User: The target is a SpoIIAA-like protein from Hymenobacteraceae: MSGQLLYSEWVRKPARAEYREAATIVAELLRGKDIAFWIQDTGKLGRVSEEELEFVIAELLPVAAASSLTRLARISTDETNMEKFRRLAGEAKAELNDSIQVRQFRTYREAVEWIEQRL

The starting nanobody is: QVQLVESGGGLVQAGGSLRLSCAASESISSLKEVGWFRQAPGPEREFVATIVNEVSMNYYRNSVKGRFTISRDNAKNTVYLQMNNMKPEDTAVYYCAAGLAVPLGGERAMDYWGQGTQVTVSS

How does it sit on the target?

Advisor: All structures and outcomes here are computed, with no experiment behind them. Numbering is sequential along each chain, not an antibody scheme.

The binder's CDR2 and adjoining framework run alongside a target strand, with S56, N58 and Y60 making backbone hydrogen bonds to target V11, E9 and Y7. Binder M57 lies against target S8, E9 and W10, while V55 and CDR3's L104 rest on a target helix.

User: Is N to D at position 58 a gain-of-affinity mutation?

Advisor: No, predicted affinity falls sharply. Binder N58 pairs with the backbone of target E9 and touches V11, but the variant has no reliable pose. Repulsion between aspartate and E9 is a plausible cause.

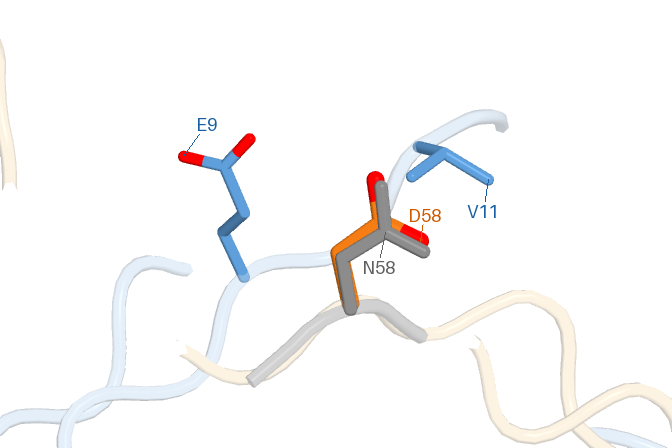
N to D at position 58, with the old side chain gray, the new one orange, and target E9 and V11 blue. In every panel, a dashed line is a polar contact in that particular model; the description keeps to bonds found in a majority of the models.

User: Is S to P at position 56 an upgrade?

Advisor: Yes, a predicted upgrade, and it becomes the current lead. Serine's hydrogen bonds to target R12 and E18 go, but proline keeps the backbone bond to V11 and nestles against W10, R12, P14 and E18. Its ring probably fills this site while stiffening the loop.

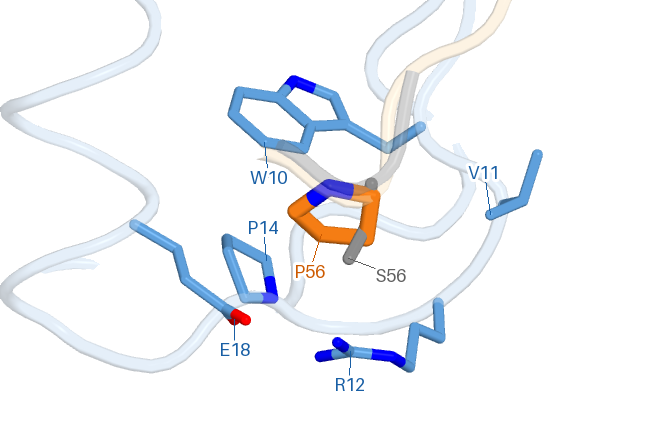
S to P at position 56, with target W10, V11, R12, P14 and E18.

User: Would dropping M to E at position 57 mean missing a better binder?

Advisor: No, drop it; predicted binding declines steeply. Methionine lies against target S8 and W10, whereas glutamate leaves no dependable pose. A charge likely sits poorly where a hydrophobic chain covers tryptophan.

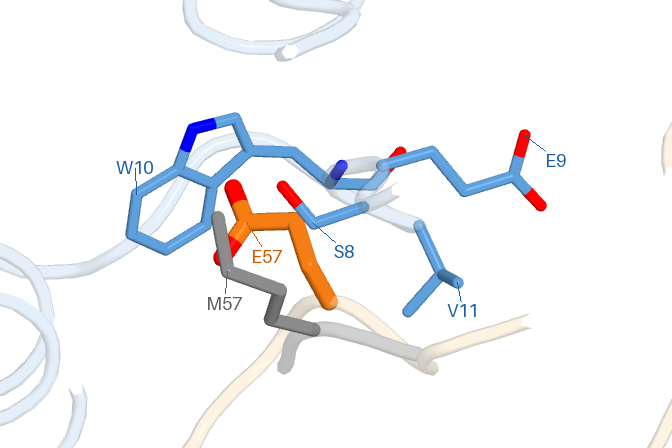
M to E at position 57, overlaid on the earlier pose, with target S8 through V11.

User: With N to R at position 58, would the binder lose grip?

Advisor: No, its modelled grip tightens, making this the current lead. Arginine keeps the same contacts with target E9 and V11. Elsewhere, binder F47 reaches target L6 and binder N62 gains a backbone bond to target L5, while binder Y60 leaves E9. Positive charge near E9 may help, although no salt bridge appears.

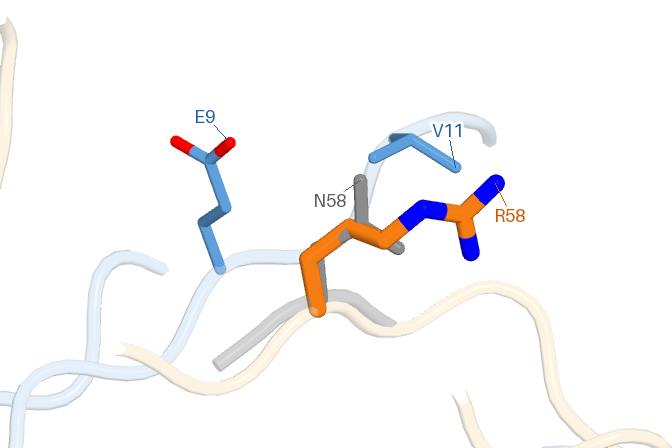
N to R at position 58, with target E9 and V11.

User: Does P to S at position 103 gain affinity?

Advisor: No, it reduces predicted affinity. Proline grazes target I25 and E28, and serine grazes L29 and K33. Binder M57 gains target E9, but binder V52 loses target I25. Proline may help by shaping CDR3.

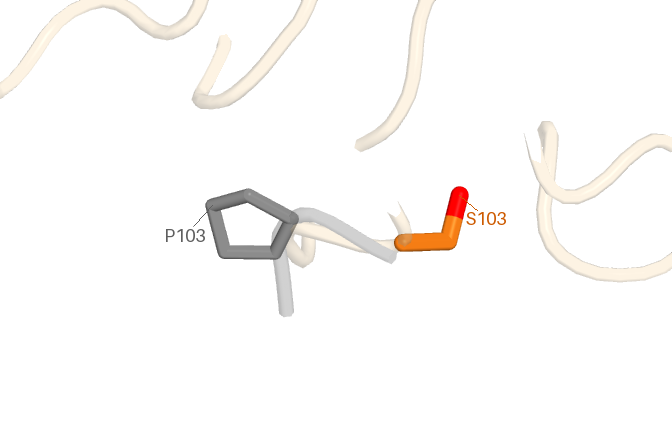
P to S at position 103, with no target residue close enough to show.

User: Is G to N at position 106 an upgrade?

Advisor: No, a predicted downgrade. Both residues only brush target K33, but binder F47 and V52 lose target L6 and I25, suggesting an indirect effect.

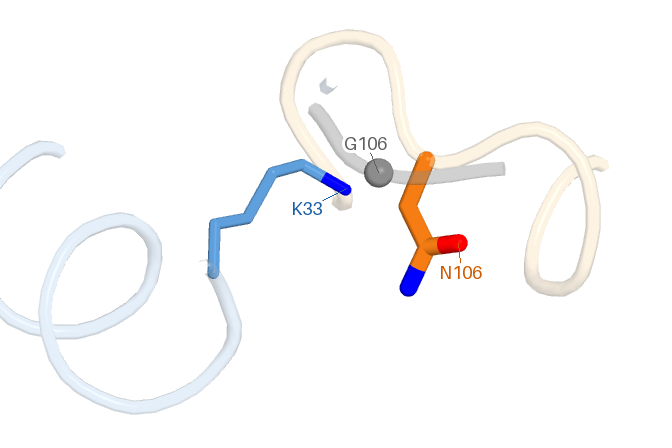
G to N at position 106, with target K33.

User: If I skip L to V at position 104, do I miss a better binder?

Advisor: No, it is expected to bind about the same, so leucine stays. Both skim target L29 and K33, and valine also skims I25. New contacts from binder Y60 and V102 to target E9 and I25 bring no clear benefit.

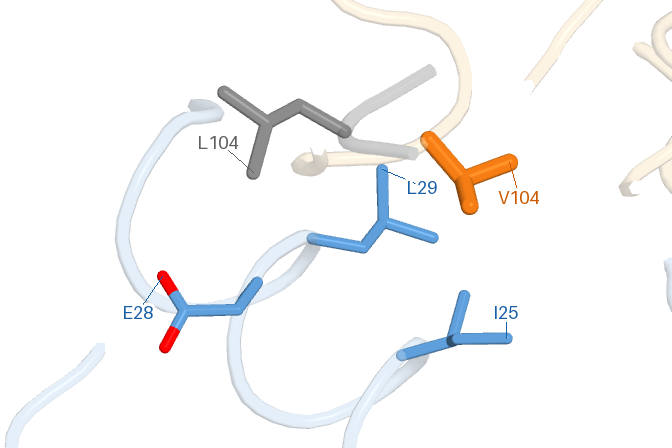
L to V at position 104, with target I25, E28 and L29.

User: Would R to Y at position 58 cost grip?

Advisor: Yes, the modelled grip loosens. Tyrosine retains the contacts with target E9 and V11, and binder Y60 regains E9. However, binder F47 loses target L6, and binder N62 loses its backbone bond to target L5.

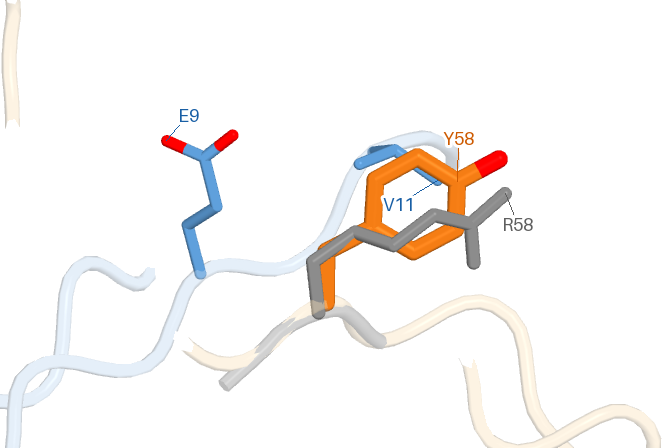
R to Y at position 58, with target E9 and V11.

User: Is E to S at position 33 a gain-of-affinity mutation?

Advisor: Yes, predicted affinity improves, and this becomes the current lead. Neither residue at this CDR1 position touches the target consistently, so contacts do not explain the gain.

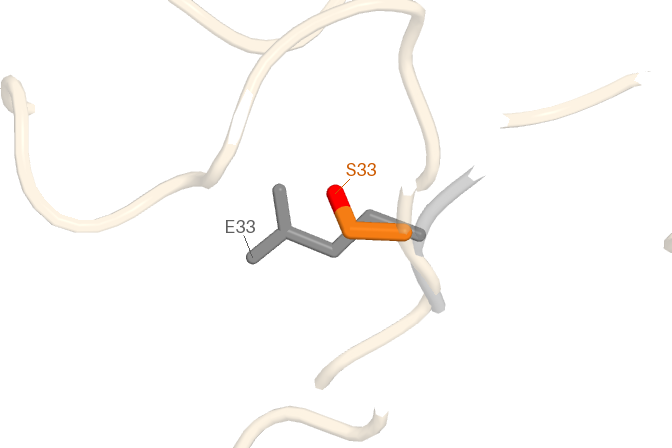
E to S at position 33, with no target residue close enough to show.

User: Is E to W at position 54, with Y to F at position 59, an upgrade?

Advisor: No, more of a predicted sidegrade, and neither is kept. Either residue at 54 only grazes target E18. Binder F59 keeps tyrosine's contacts with target L6, S8 and L29 and adds W38, suggesting the hydroxyl is dispensable.

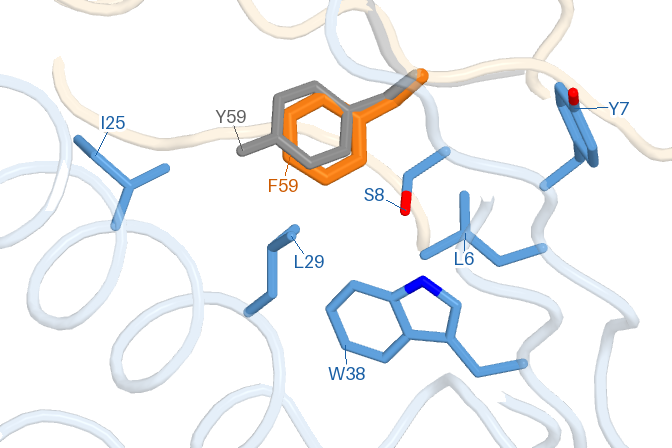
Y to F at position 59, with target L6, S8, L29 and W38.

User: Would omitting R to Y at position 58 from the current lead mean missing a better binder?

Advisor: No, predicted binding declines again. The contacts with target E9 and V11 persist, and in this trial nothing shifts elsewhere. A preference for positive charge near E9 would fit all four residues seen here.

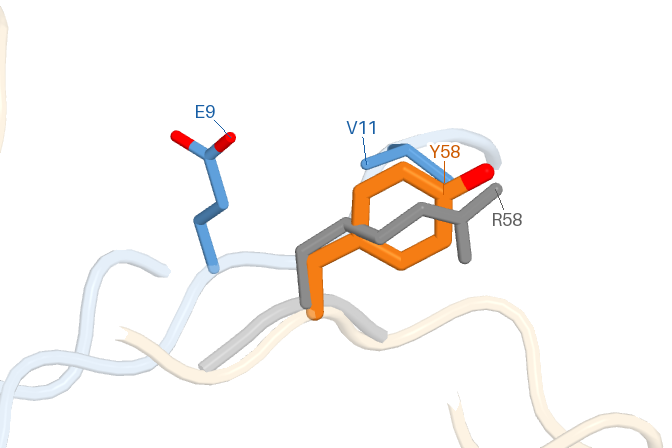
R to Y at position 58, with target E9 and V11.

User: Would P to F at position 56, with L to I at position 104, lose grip?

Advisor: Yes, the computed grip loosens greatly. Phenylalanine contacts target V11, R12 and E18 but loses W10 and P14, while isoleucine keeps leucine's contacts with target L6 and L29. A new salt bridge from binder R58 to target E9 does not compensate. Losing proline is the likelier cause, though this trial cannot separate the two.

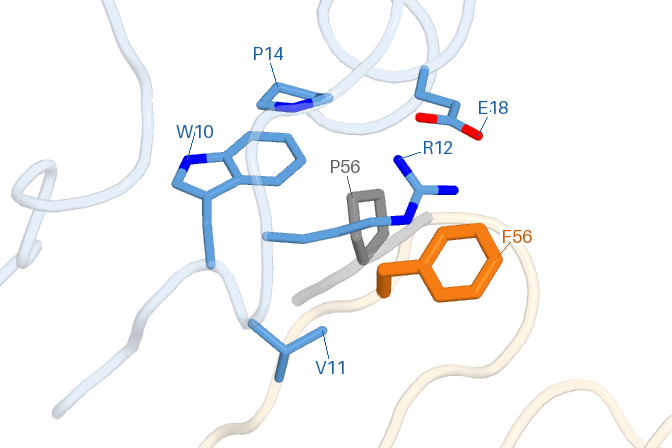
P to F at position 56, with target W10, V11, R12, P14 and E18.

User: Does L to Y at position 104 gain affinity?

Advisor: No, predicted affinity is essentially unchanged, and leucine stays. Tyrosine swaps contacts with target L6 and L29 for E28, apparently an even trade.

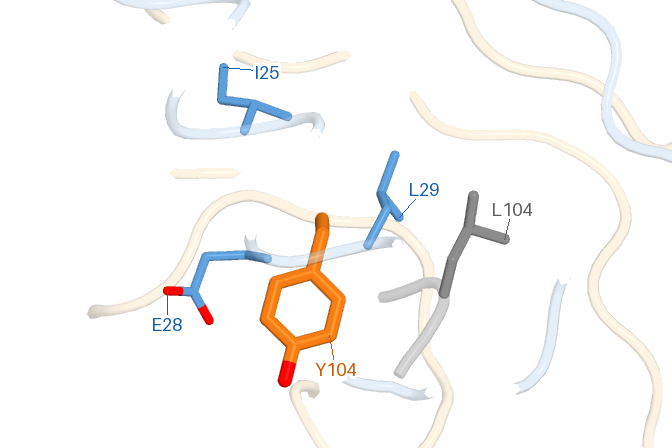
L to Y at position 104, with the old binder overlaid on the new pose beside target I25, E28 and L29.

User: Is P to D at position 56 an upgrade?

Advisor: No, a large predicted downgrade. Aspartate forms a salt bridge with target R12 but gives up the backbone bond to V11 and the packing against W10, P14 and E18. Fit seems to outweigh charge pairing here.

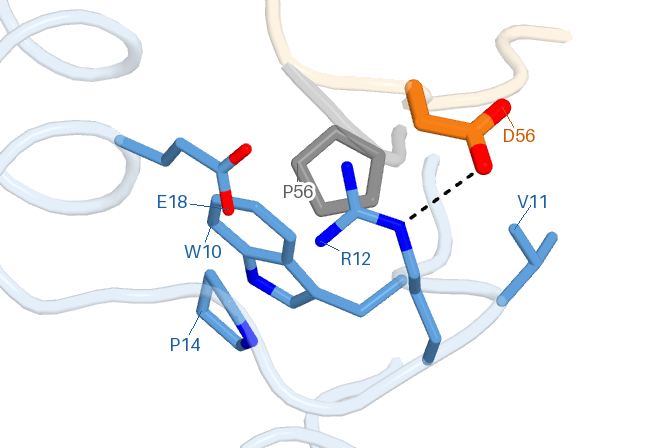
P to D at position 56, with target W10, V11, R12, P14 and E18.

User: Would dropping L to D at position 100, with G to F at position 105, mean missing a better binder?

Advisor: Yes, keep the pair; it is predicted to bind better and becomes the current lead. Where glycine only brushes target D34, phenylalanine lies against L6, D34 and I35 and makes a backbone hydrogen bond to D34. Binder V102 gains a backbone bond to target E28, while binder V55 loses target I25. Neither residue at 100 makes lasting contact. The ring plausibly helps by covering hydrophobic surface, but neither mutation is tested alone.

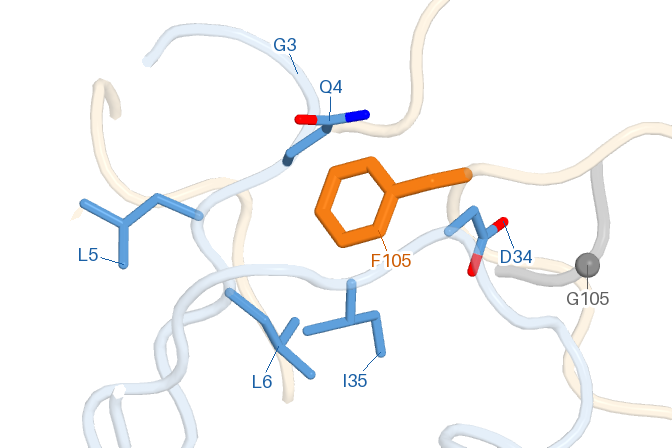
G to F at position 105, with the old binder overlaid on the new pose beside target L6, D34 and I35.

User: Would P to N at position 56 cost grip?

Advisor: Yes, the modelled grip loosens sharply. Like serine, asparagine hydrogen-bonds to target V11, R12 and E18 but misses proline's contacts with W10 and P14, again suggesting that polar bonds cannot replace the ring's fit. Binder K32 also loses its salt bridge to target E28.

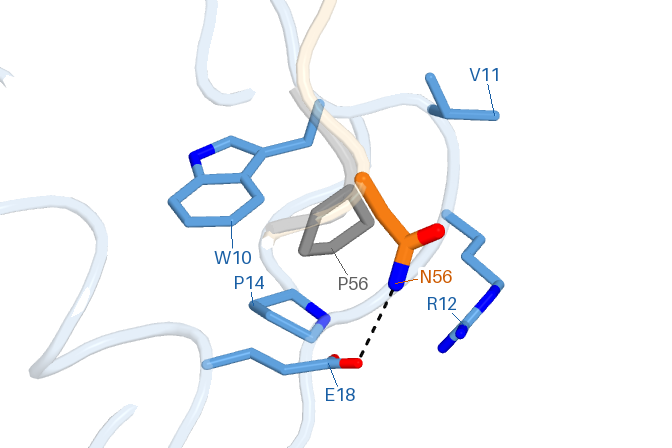
P to N at position 56, with target W10, V11, R12, P14 and E18.

User: On the current lead, does G to N at position 106 gain affinity?

Advisor: No, predicted affinity is about the same, so glycine stays. Its backbone bond to target D34 gives way to a light touch. The earlier penalty for this mutation apparently depends on the surrounding sequence.

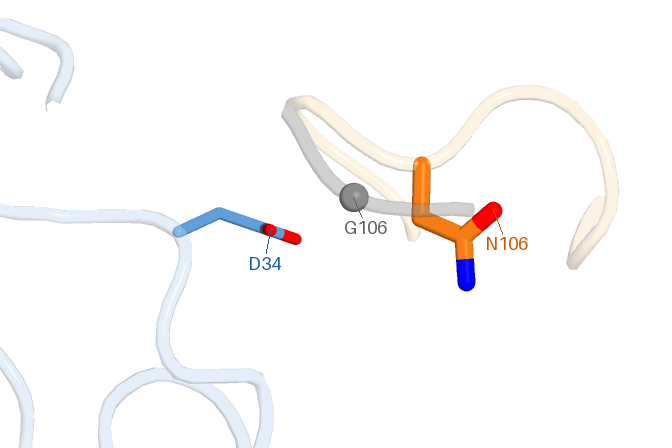
G to N at position 106, with target D34.

User: Is E to D at position 54 an upgrade?

Advisor: No, a predicted sidegrade, and it is not kept. Glutamate sits near the like charge of target E21, while the shorter aspartate just grazes E18. Any relief from repulsion seems too small to matter.

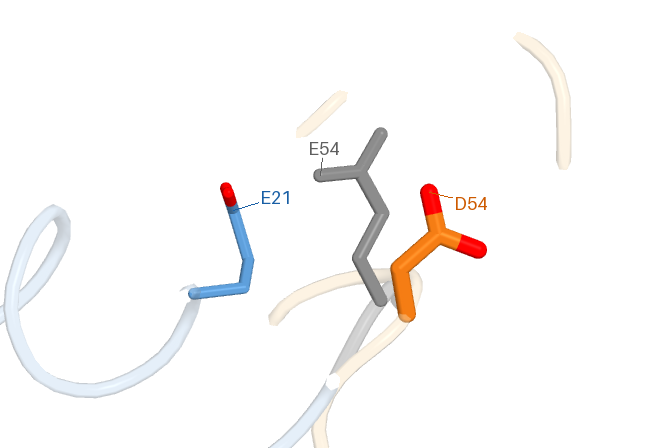
E to D at position 54, with target E21.

User: Which design is best overall, and what does this target want?

Advisor: The best is the current lead: QVQLVESGGGLVQAGGSLRLSCAASESISSLKSVGWFRQAPGPEREFVATIVNEVPMRYYRNSVKGRFTISRDNAKNTVYLQMNNMKPEDTAVYYCAAGDAVPLFGERAMDYWGQGTQVTVSS

It carries S33, P56, R58, D100 and F105, and is predicted to bind far better than the start, with a confidently modelled interface.

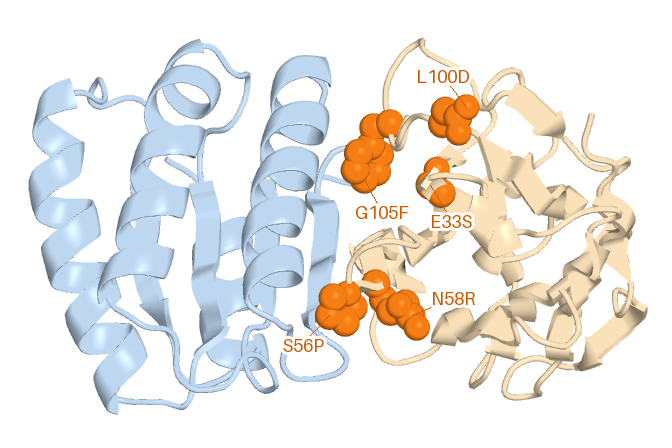
The final complex, with the target pale blue, the binder pale orange and the mutated side chains as orange spheres.

The predictions favor backbone pairing from binder positions 56, 58, 60 and 62 to target V11, E9, Y7 and L5. Along that stretch they prefer proline at 56, methionine over glutamate at 57 and arginine at 58, and accept tyrosine or phenylalanine at 59.

In CDR3, they favor proline at 103 and phenylalanine at 105 against target L6 and I35, the latter together with aspartate at 100. Serine at binder position 33 helps without steady contact, while 54 and 104 tolerate the replacements tried.

They argue against acidic residues at 56 through 58, tyrosine at 58, and trading the compact ring of binder P56 for polar contacts or, probably, greater bulk.